Antibody Fv variants against a BrnT family toxin

The target was a bacterial BrnT family toxin: MATWDEAKRRRNIKDHGLDFAGCEAIWDNFTITREDIRHAYGEKRLVTFGILEGDAVVMVHTERRAGPHIISLRKAEKHEARYYFKVAKDYFK

The starting Fv, with its heavy chain (HC) and light chain (LC) each numbered sequentially, was: VH: QVQLVQSGAEVKKPGASVKVSCKASGYLSLYAFINWVRQATGQGLEWMGWMVFGFRTKGYAQKFQGRVTMTRNTSISTAYMELSSLRSEDTAVYYCARDIELDDDPDPYAMEVWGQGTTVTVSS VL: QSVLTQPPSVSAAPGQKVTISCSGSSSNIGARYVYWYQQLPGTAPKLLIYSNNKRPSGIPDRFSGSKSGTSATLGITGLQTGDEADYYCGTNDSSLKGHPVFGGGTKLTVL

Predicted starting complex, target first:
Amino acid sequence: MATWDEAKRRRNIKDHGLDFAGCEAIWDNFTITREDIRHAYGEKRLVTFGILEGDAVVMVHTERRAGPHIISLRKAEKHEARYYFKVAKDYFK
Amino acid sequence: QVQLVQSGAEVKKPGASVKVSCKASGYLSLYAFINWVRQATGQGLEWMGWMVFGFRTKGYAQKFQGRVTMTRNTSISTAYMELSSLRSEDTAVYYCARDIELDDDPDPYAMEVWGQGTTVTVSS
Amino acid sequence: QSVLTQPPSVSAAPGQKVTISCSGSSSNIGARYVYWYQQLPGTAPKLLIYSNNKRPSGIPDRFSGSKSGTSATLGITGLQTGDEADYYCGTNDSSLKGHPVFGGGTKLTVL
Repeated sequence: MATWDEAKRRRNIKDHGLDFAGCEAIWDNFTITREDIRHAYGEKRLVTFGILEGDAVVMVHTERRAGPHIISLRKAEKHEARYYFKVAKDYFK
Repeated sequence: QVQLVQSGAEVKKPGASVKVSCKASGYLSLYAFINWVRQATGQGLEWMGWMVFGFRTKGYAQKFQGRVTMTRNTSISTAYMELSSLRSEDTAVYYCARDIELDDDPDPYAMEVWGQGTTVTVSS
Repeated sequence: QSVLTQPPSVSAAPGQKVTISCSGSSSNIGARYVYWYQQLPGTAPKLLIYSNNKRPSGIPDRFSGSKSGTSATLGITGLQTGDEADYYCGTNDSSLKGHPVFGGGTKLTVL
């Protein structure tokens, strides 16, 4: 079960137009998960590329006992979508 | 080799909308990136937006945000671009173009296959 | 105004060589691949060069591309009258979310 900070959920809606509620559907499709090494964090942060409602998205999250803890969710930029769809195309060959 | 065939010329009044179609005559991958680019008479190329053919993933140029909608019908291998609230400065040839498909280079965004163009004239 | 700067026109005689320059910035040419398009009169653009210096199948090797710093160059040798066209450079701009940007075009006249 995904969890999140409610203030971050509201900010994410404002900043990116996407709600954390329902984000677990990203795992109903092919995903690519990498460790986010851009900053030193107290917990390990993961970046997951996937599909929500037919749209390519990028989700930053941490792993917790109850499931993923969501930090941010946004639509993929073109280079991120190209990366996702190239990997997906090769995987499903 | 895939070819992109576009709908015919359109004449519109200011304030109207236009919807241009772009049909693939061969195989078009669901992962293909389709762009729309326009060119006013005697002018250069102006990128309008892109979409992934089999998905809802898309991006519009800021200039056209709110006026452009890109859609597709995968069952007939056709992409669409609709531009609303037309003005005289929207008079141009509108092209669809598919990005190059490279198996081993993830970064090139070159537009390899172009439609023949659709002339849209906006006049009173 | 075009994001990338090209000379408005160039000319040369049949059999000669020309170069067409394309000037950009660190957020586009300096960071991204450059491509070139040929547009013959009354036709759609055609891809000539991608990935700075690579030619699609069917493009003769007398067309060449190069990139240095924030500038790119299209070279055409052995000019033919059929090369009269507009030539556009293009790339993607990191400051514009990776969106495509084009030069203003260069009209090549073969005298």

All structures and effects on binding described here were predicted by computation, and none was measured at the bench.

1. The first variant was HC F55L/Y109E. F55, in CDR-H2, lay against target I51 and F85, while Y109, in CDR-H3, covered target K78, H79 and R82. Set against the starting design, the variant was predicted to be a weaker binder, and it was dropped. L55 kept F85 but lost I51, E109 only grazed H79, and HC T57 came off F85. New hydrogen bonds, from HC N35 to target K78 and from the HC L102 backbone to target K89, apparently did not repay the lost packing.

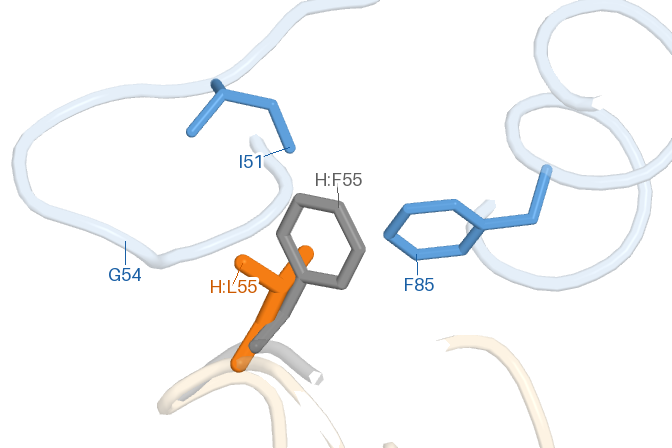
HC F55L near target I51, G54 and F85, with the old side chain in gray, the new one in orange and target residues in blue. These views use one predicted model apiece and draw its polar contacts as dashes; the description keeps to bonds found in a majority of the models.

2. HC R56S changed a CDR-H2 arginine that hydrogen-bonded to the backbone of target E53 and rested on G54, with a main-chain hydrogen bond there too. The mutation likely made the Fv a looser binder and was not kept. Serine preserved the G54 contacts but lost the bond to E53, and HC F55 slipped off target I51. The longer side chain may have helped seat CDR-H2 against this target loop.

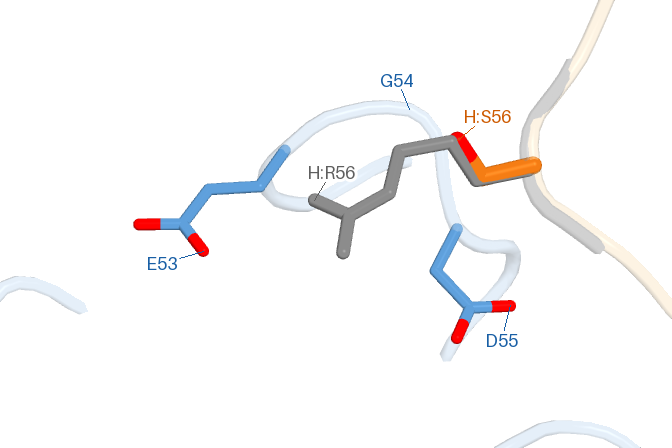
HC R56S beside target E53, G54 and D55.

3. HC F33Q/W50Y altered two aromatics. F33, in CDR-H1, sat on a target helix across K78, A81, R82 and F85, and W50, in CDR-H2, leaned on target K78. The predicted effect on binding was strongly negative, so the starting Fv remained the working design. The variant could not be placed reliably on the target, leaving no new contacts to read. A polar amide and a smaller ring plausibly covered the helix less well, though their shares could not be separated.

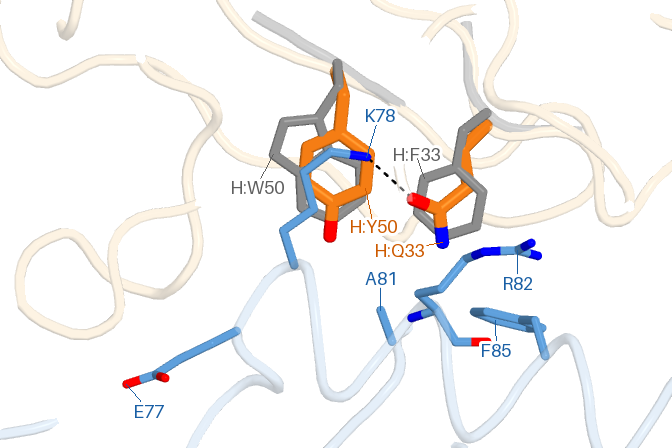
HC F33Q/W50Y with target E77, K78, A81, R82 and F85.

4. HC W50L changed only the tryptophan beside target K78. Once it was made, the modelled interaction was severely undermined, and the variant was discarded. No dependable binding geometry emerged. A broad indole can shelter the aliphatic stem of a lysine, and leucine was probably too small to do so, a reading also compatible with the tyrosine in variant 3.

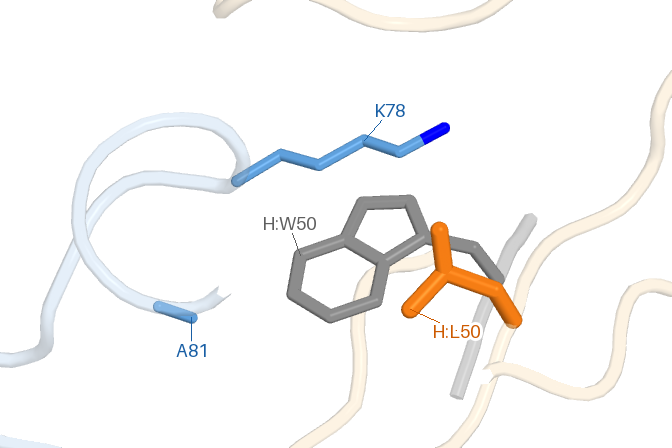
HC W50L near target K78 and A81.

5. HC I100L exchanged isomers at a CDR-H3 position whose backbone hydrogen-bonded to target R82. In the prediction this variant bound about as well as the working design, which stayed as it was. L100 retained only a marginal contact with R82, suggesting that neither that hydrogen bond nor the branching of this side chain mattered much.

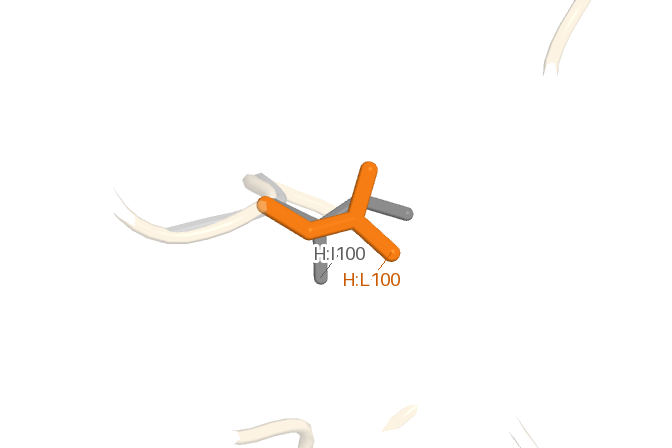
Close-up of HC I100L.

6. HC F55G/Y109H replaced the phenylalanine on target I51 and F85 and the tyrosine on target K78, H79 and R82. The pair likely made the Fv a far looser binder and was set aside. The modelled complex was too uncertain to assign contacts. Glycine removes the side chain and frees the backbone, while histidine offers a smaller, more polar ring, so either could have contributed.

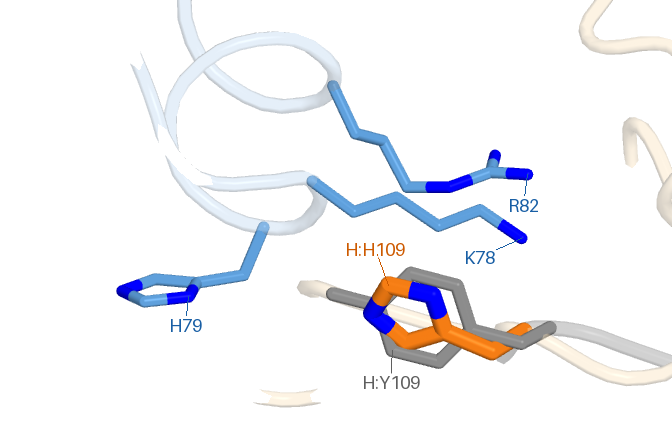
HC Y109H with target K78, H79 and R82.

7. HC P108S replaced a CDR-H3 proline whose backbone hydrogen-bonded to target R82. The computed effect on binding was positive, and this variant became the working design. Serine made the same backbone bond, so the contacts did not explain the gain. Release from the proline ring may have let the loop settle more comfortably.

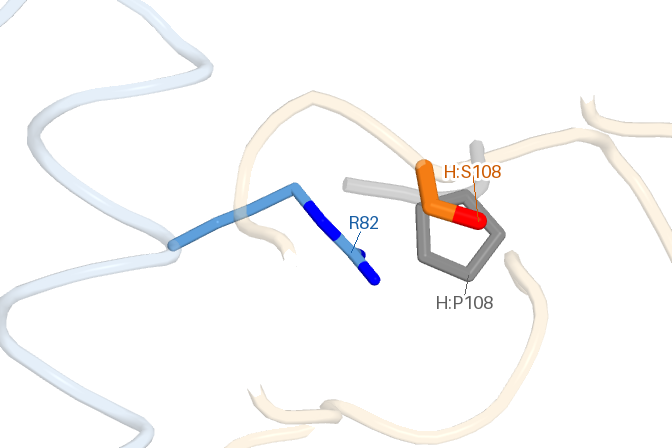
HC P108S next to target R82.

8. HC V52G removed a small CDR-H2 side chain that touched target F85. With this mutation, the predicted interaction was badly undermined relative to the new working design, and valine was retained. The Fv found no well-defined position on the target. Glycine probably left a gap beside the F85 ring, made CDR-H2 too mobile, or both.

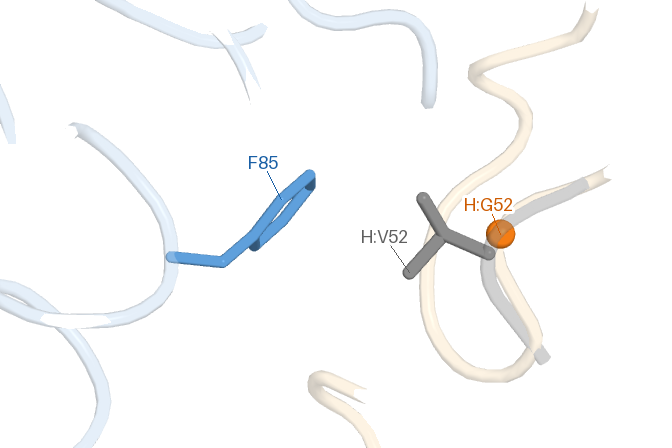
HC V52G near target F85, with the variant laid onto the earlier design's pose.

9. HC L102Q put an amide in place of a CDR-H3 leucine that, in the working design, nestled among target R82, F85 and K86. The variant was predicted to be a weaker binder and went no further. Glutamine made no lasting contact with the target. The F85 ring and the stems of the basic residues presumably formed a greasy patch better suited to leucine.

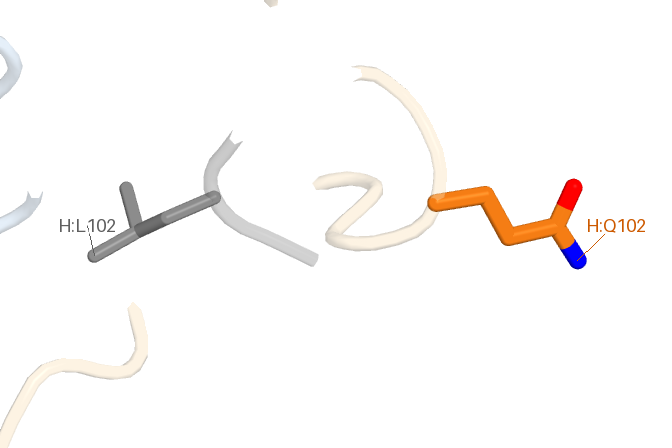
HC L102Q, with the old binder laid onto the new pose.

10. HC I100D/D103P changed two CDR-H3 residues at the margin of the interface, where I100 now only brushed target R82 and D103 brushed target K86. Together they likely made the Fv a much looser binder, and neither was kept. D100 still skimmed R82 and P103 had no stable contact, but HC L102 lost its hold on target R82, F85 and K86. The new charge, the rigid proline or both may have reshaped the loop and displaced the leucine between them.

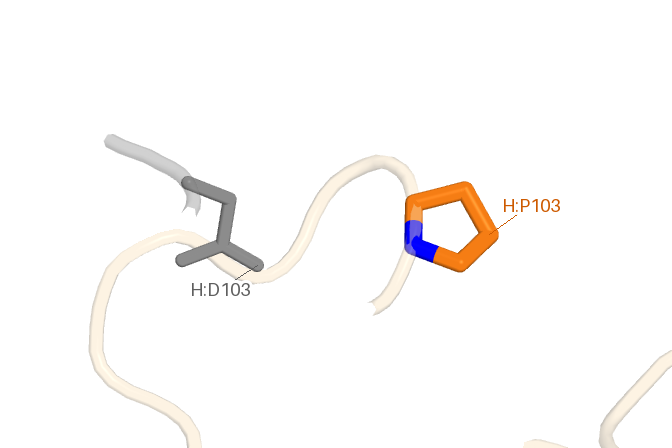
HC D103P, with the old binder laid onto the new pose.

11. HC F55L was then made alone, at the ring bridging target I51 and F85. Its predicted effect on binding was strongly negative, and phenylalanine stayed. Leucine touched target G54 and F85 but missed I51, while HC R56 lost its packing against G54 and HC L102 came off target K86. Leucine seemed too short to span the patch. The penalty exceeded that in variant 1, but the backgrounds differed at HC 108, so this did not establish that Y109E compensated.

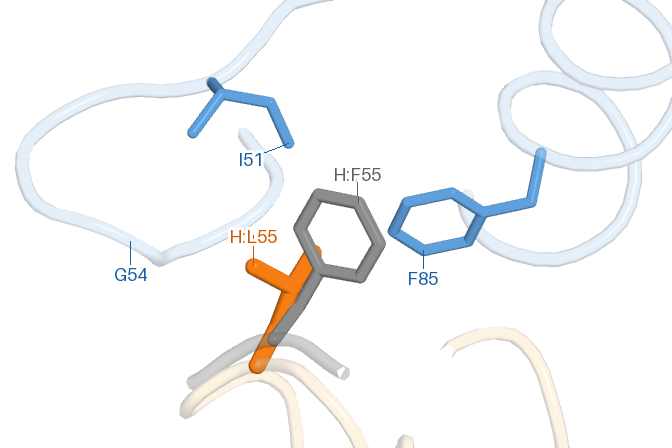
HC F55L with target I51, G54 and F85.

12. HC Y31F took the hydroxyl off a CDR-H1 tyrosine lying against target F85 and K89. Once it was gone, the modelled interaction was weakened, so tyrosine was retained. Phenylalanine touched the same residues, and the contacts gave no explanation. The hydroxyl may simply have suited a partly solvated site beside a lysine.

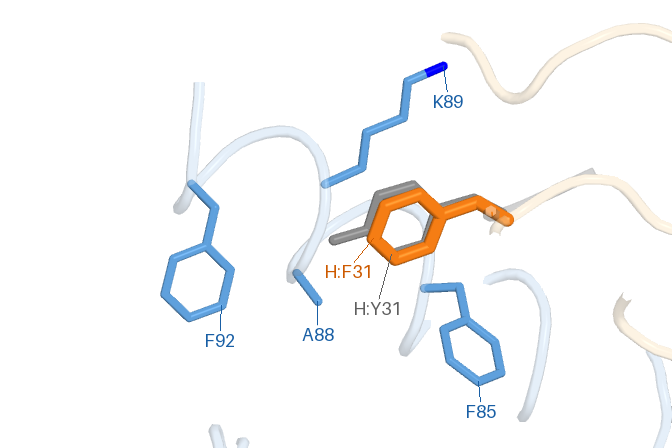
HC Y31F near target F85, A88, K89 and F92.

13. HC D107Y/S108D changed adjacent CDR-H3 residues. D107 made glancing contact with target H79, and the S108 backbone hydrogen-bonded to target R82. Set against the working design, the variant was predicted to be a stronger binder, and both mutations were carried forward. Y107 lay against H79 and hydrogen-bonded to it, while D108 kept the backbone bond to R82. HC P106 also gained contact with H79, and the HC E101 backbone bonded to R82. Tyrosine plausibly covered the histidine better while aspartate preserved a negative charge near this basic helix, but neither mutation was tested alone.

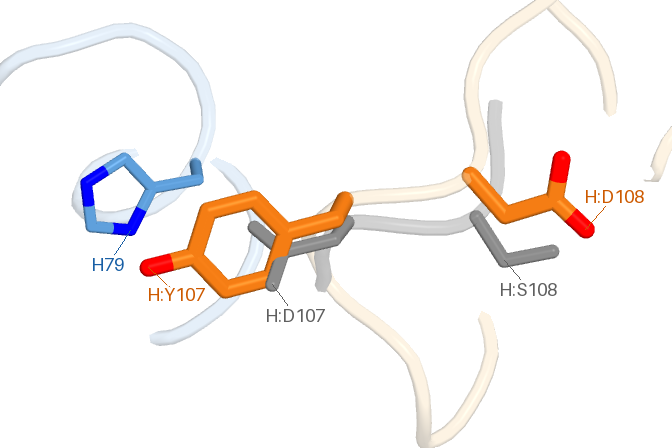
HC D107Y/S108D beside target H79.

14. HC Y31A/N35R changed two CDR-H1 residues, the tyrosine on target F85 and K89 and an asparagine just within reach of target K78. The pair likely made the Fv a looser binder and was dropped. A31 kept F85 but lost K89, and R35 brought a positive charge close to K78. Elsewhere, HC Y27 bonded to the backbone of target K93, HC F55 reached target F92, and the backbone bond to target R82 passed from HC E101 to I100. HC T57 and L102 lost target F85 and R82, respectively. Lost packing and charge repulsion could both have outweighed the gains.

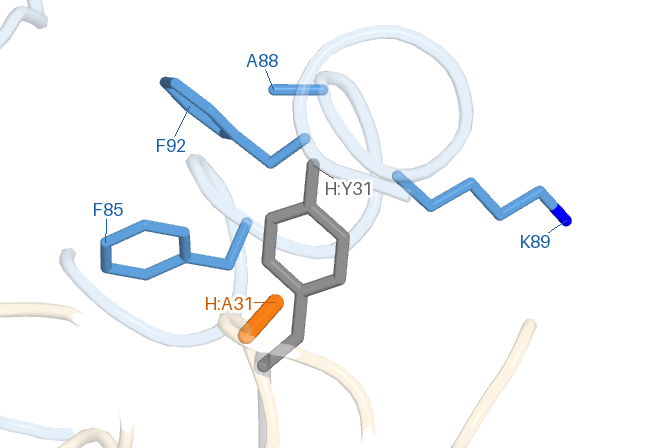
HC Y31A with target F85, A88, K89 and F92.

15. HC Y31L/F33L replaced the CDR-H1 rings that met target F85 and K89, in the case of Y31, and target K78, A81, R82 and F85, in the case of F33. The computed effect on binding was strongly negative, and the working design stood. L31 kept its partners, but L33 held only R82. In CDR-H3, P106 traded packing against R82 for a backbone hydrogen bond, E101 lost its bond to R82, and D104 no longer sat near the like charge of target D90. The shrunken footprint pointed to position 33, although the pairing left that unproven.

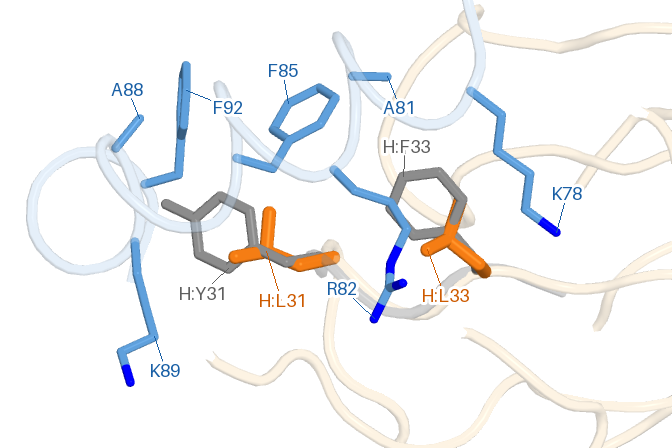
HC Y31L/F33L with target K78, A81, R82, F85 and K89.

The best design overall was variant 13, which differed from the start by HC D107Y/P108D and was predicted to bind far better: VH: QVQLVQSGAEVKKPGASVKVSCKASGYLSLYAFINWVRQATGQGLEWMGWMVFGFRTKGYAQKFQGRVTMTRNTSISTAYMELSSLRSEDTAVYYCARDIELDDDPYDYAMEVWGQGTTVTVSS VL: QSVLTQPPSVSAAPGQKVTISCSGSSSNIGARYVYWYQQLPGTAPKLLIYSNNKRPSGIPDRFSGSKSGTSATLGITGLQTGDEADYYCGTNDSSLKGHPVFGGGTKLTVL

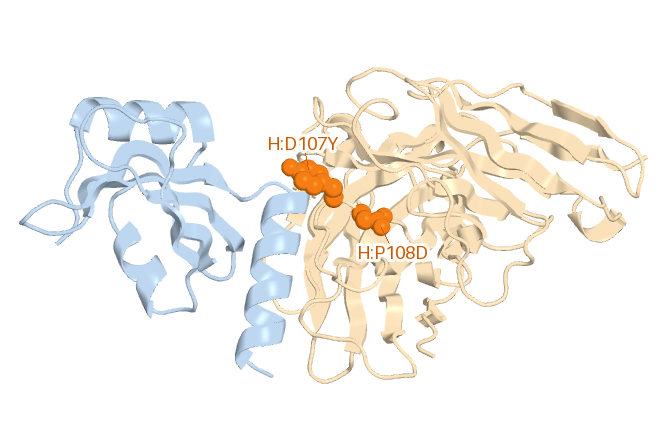
The whole final complex, with the target in pale blue, the binder in pale orange and the side chains of HC D107Y/P108D as orange spheres.

Taken together, the predictions favored a binder that covered the target's helical face from K78 to K89, along with the neighboring stretch from I51 to A56. The modelled contacts came from the HC, and no LC mutation was tried. Around target F85 the preference was for aromatic and hydrophobic side chains: tyrosine at HC 31, valine at 52, leucine at 102 and, at 55, a phenylalanine long enough to reach target I51. Target K78 was best served by tryptophan at HC 50. The rings of HC F33 and Y109 covered target K78 and R82, though each was only ever changed as part of a pair.

Polar contacts surrounded this core. HC D99 formed salt bridges with target K78 and R82, HC D104 paired with target K86, and HC T57 hydrogen-bonded to target D55 and A56, but none of these positions was mutated. Arginine was favored over serine at HC 56, even though its bond to target E53 was absent from the final model. In CDR-H3, the predictions favored tyrosine at 107, facing target H79, together with aspartate at 108, where the bond to target R82 ran through the backbone. They argued against shrinking the interface aromatics, putting glycine into the CDR-H2 contacts or making HC 102 polar. On the weaker evidence of paired mutations, they also disfavored a positive charge beside target K78 and loop changes that pulled HC L102 off the helix.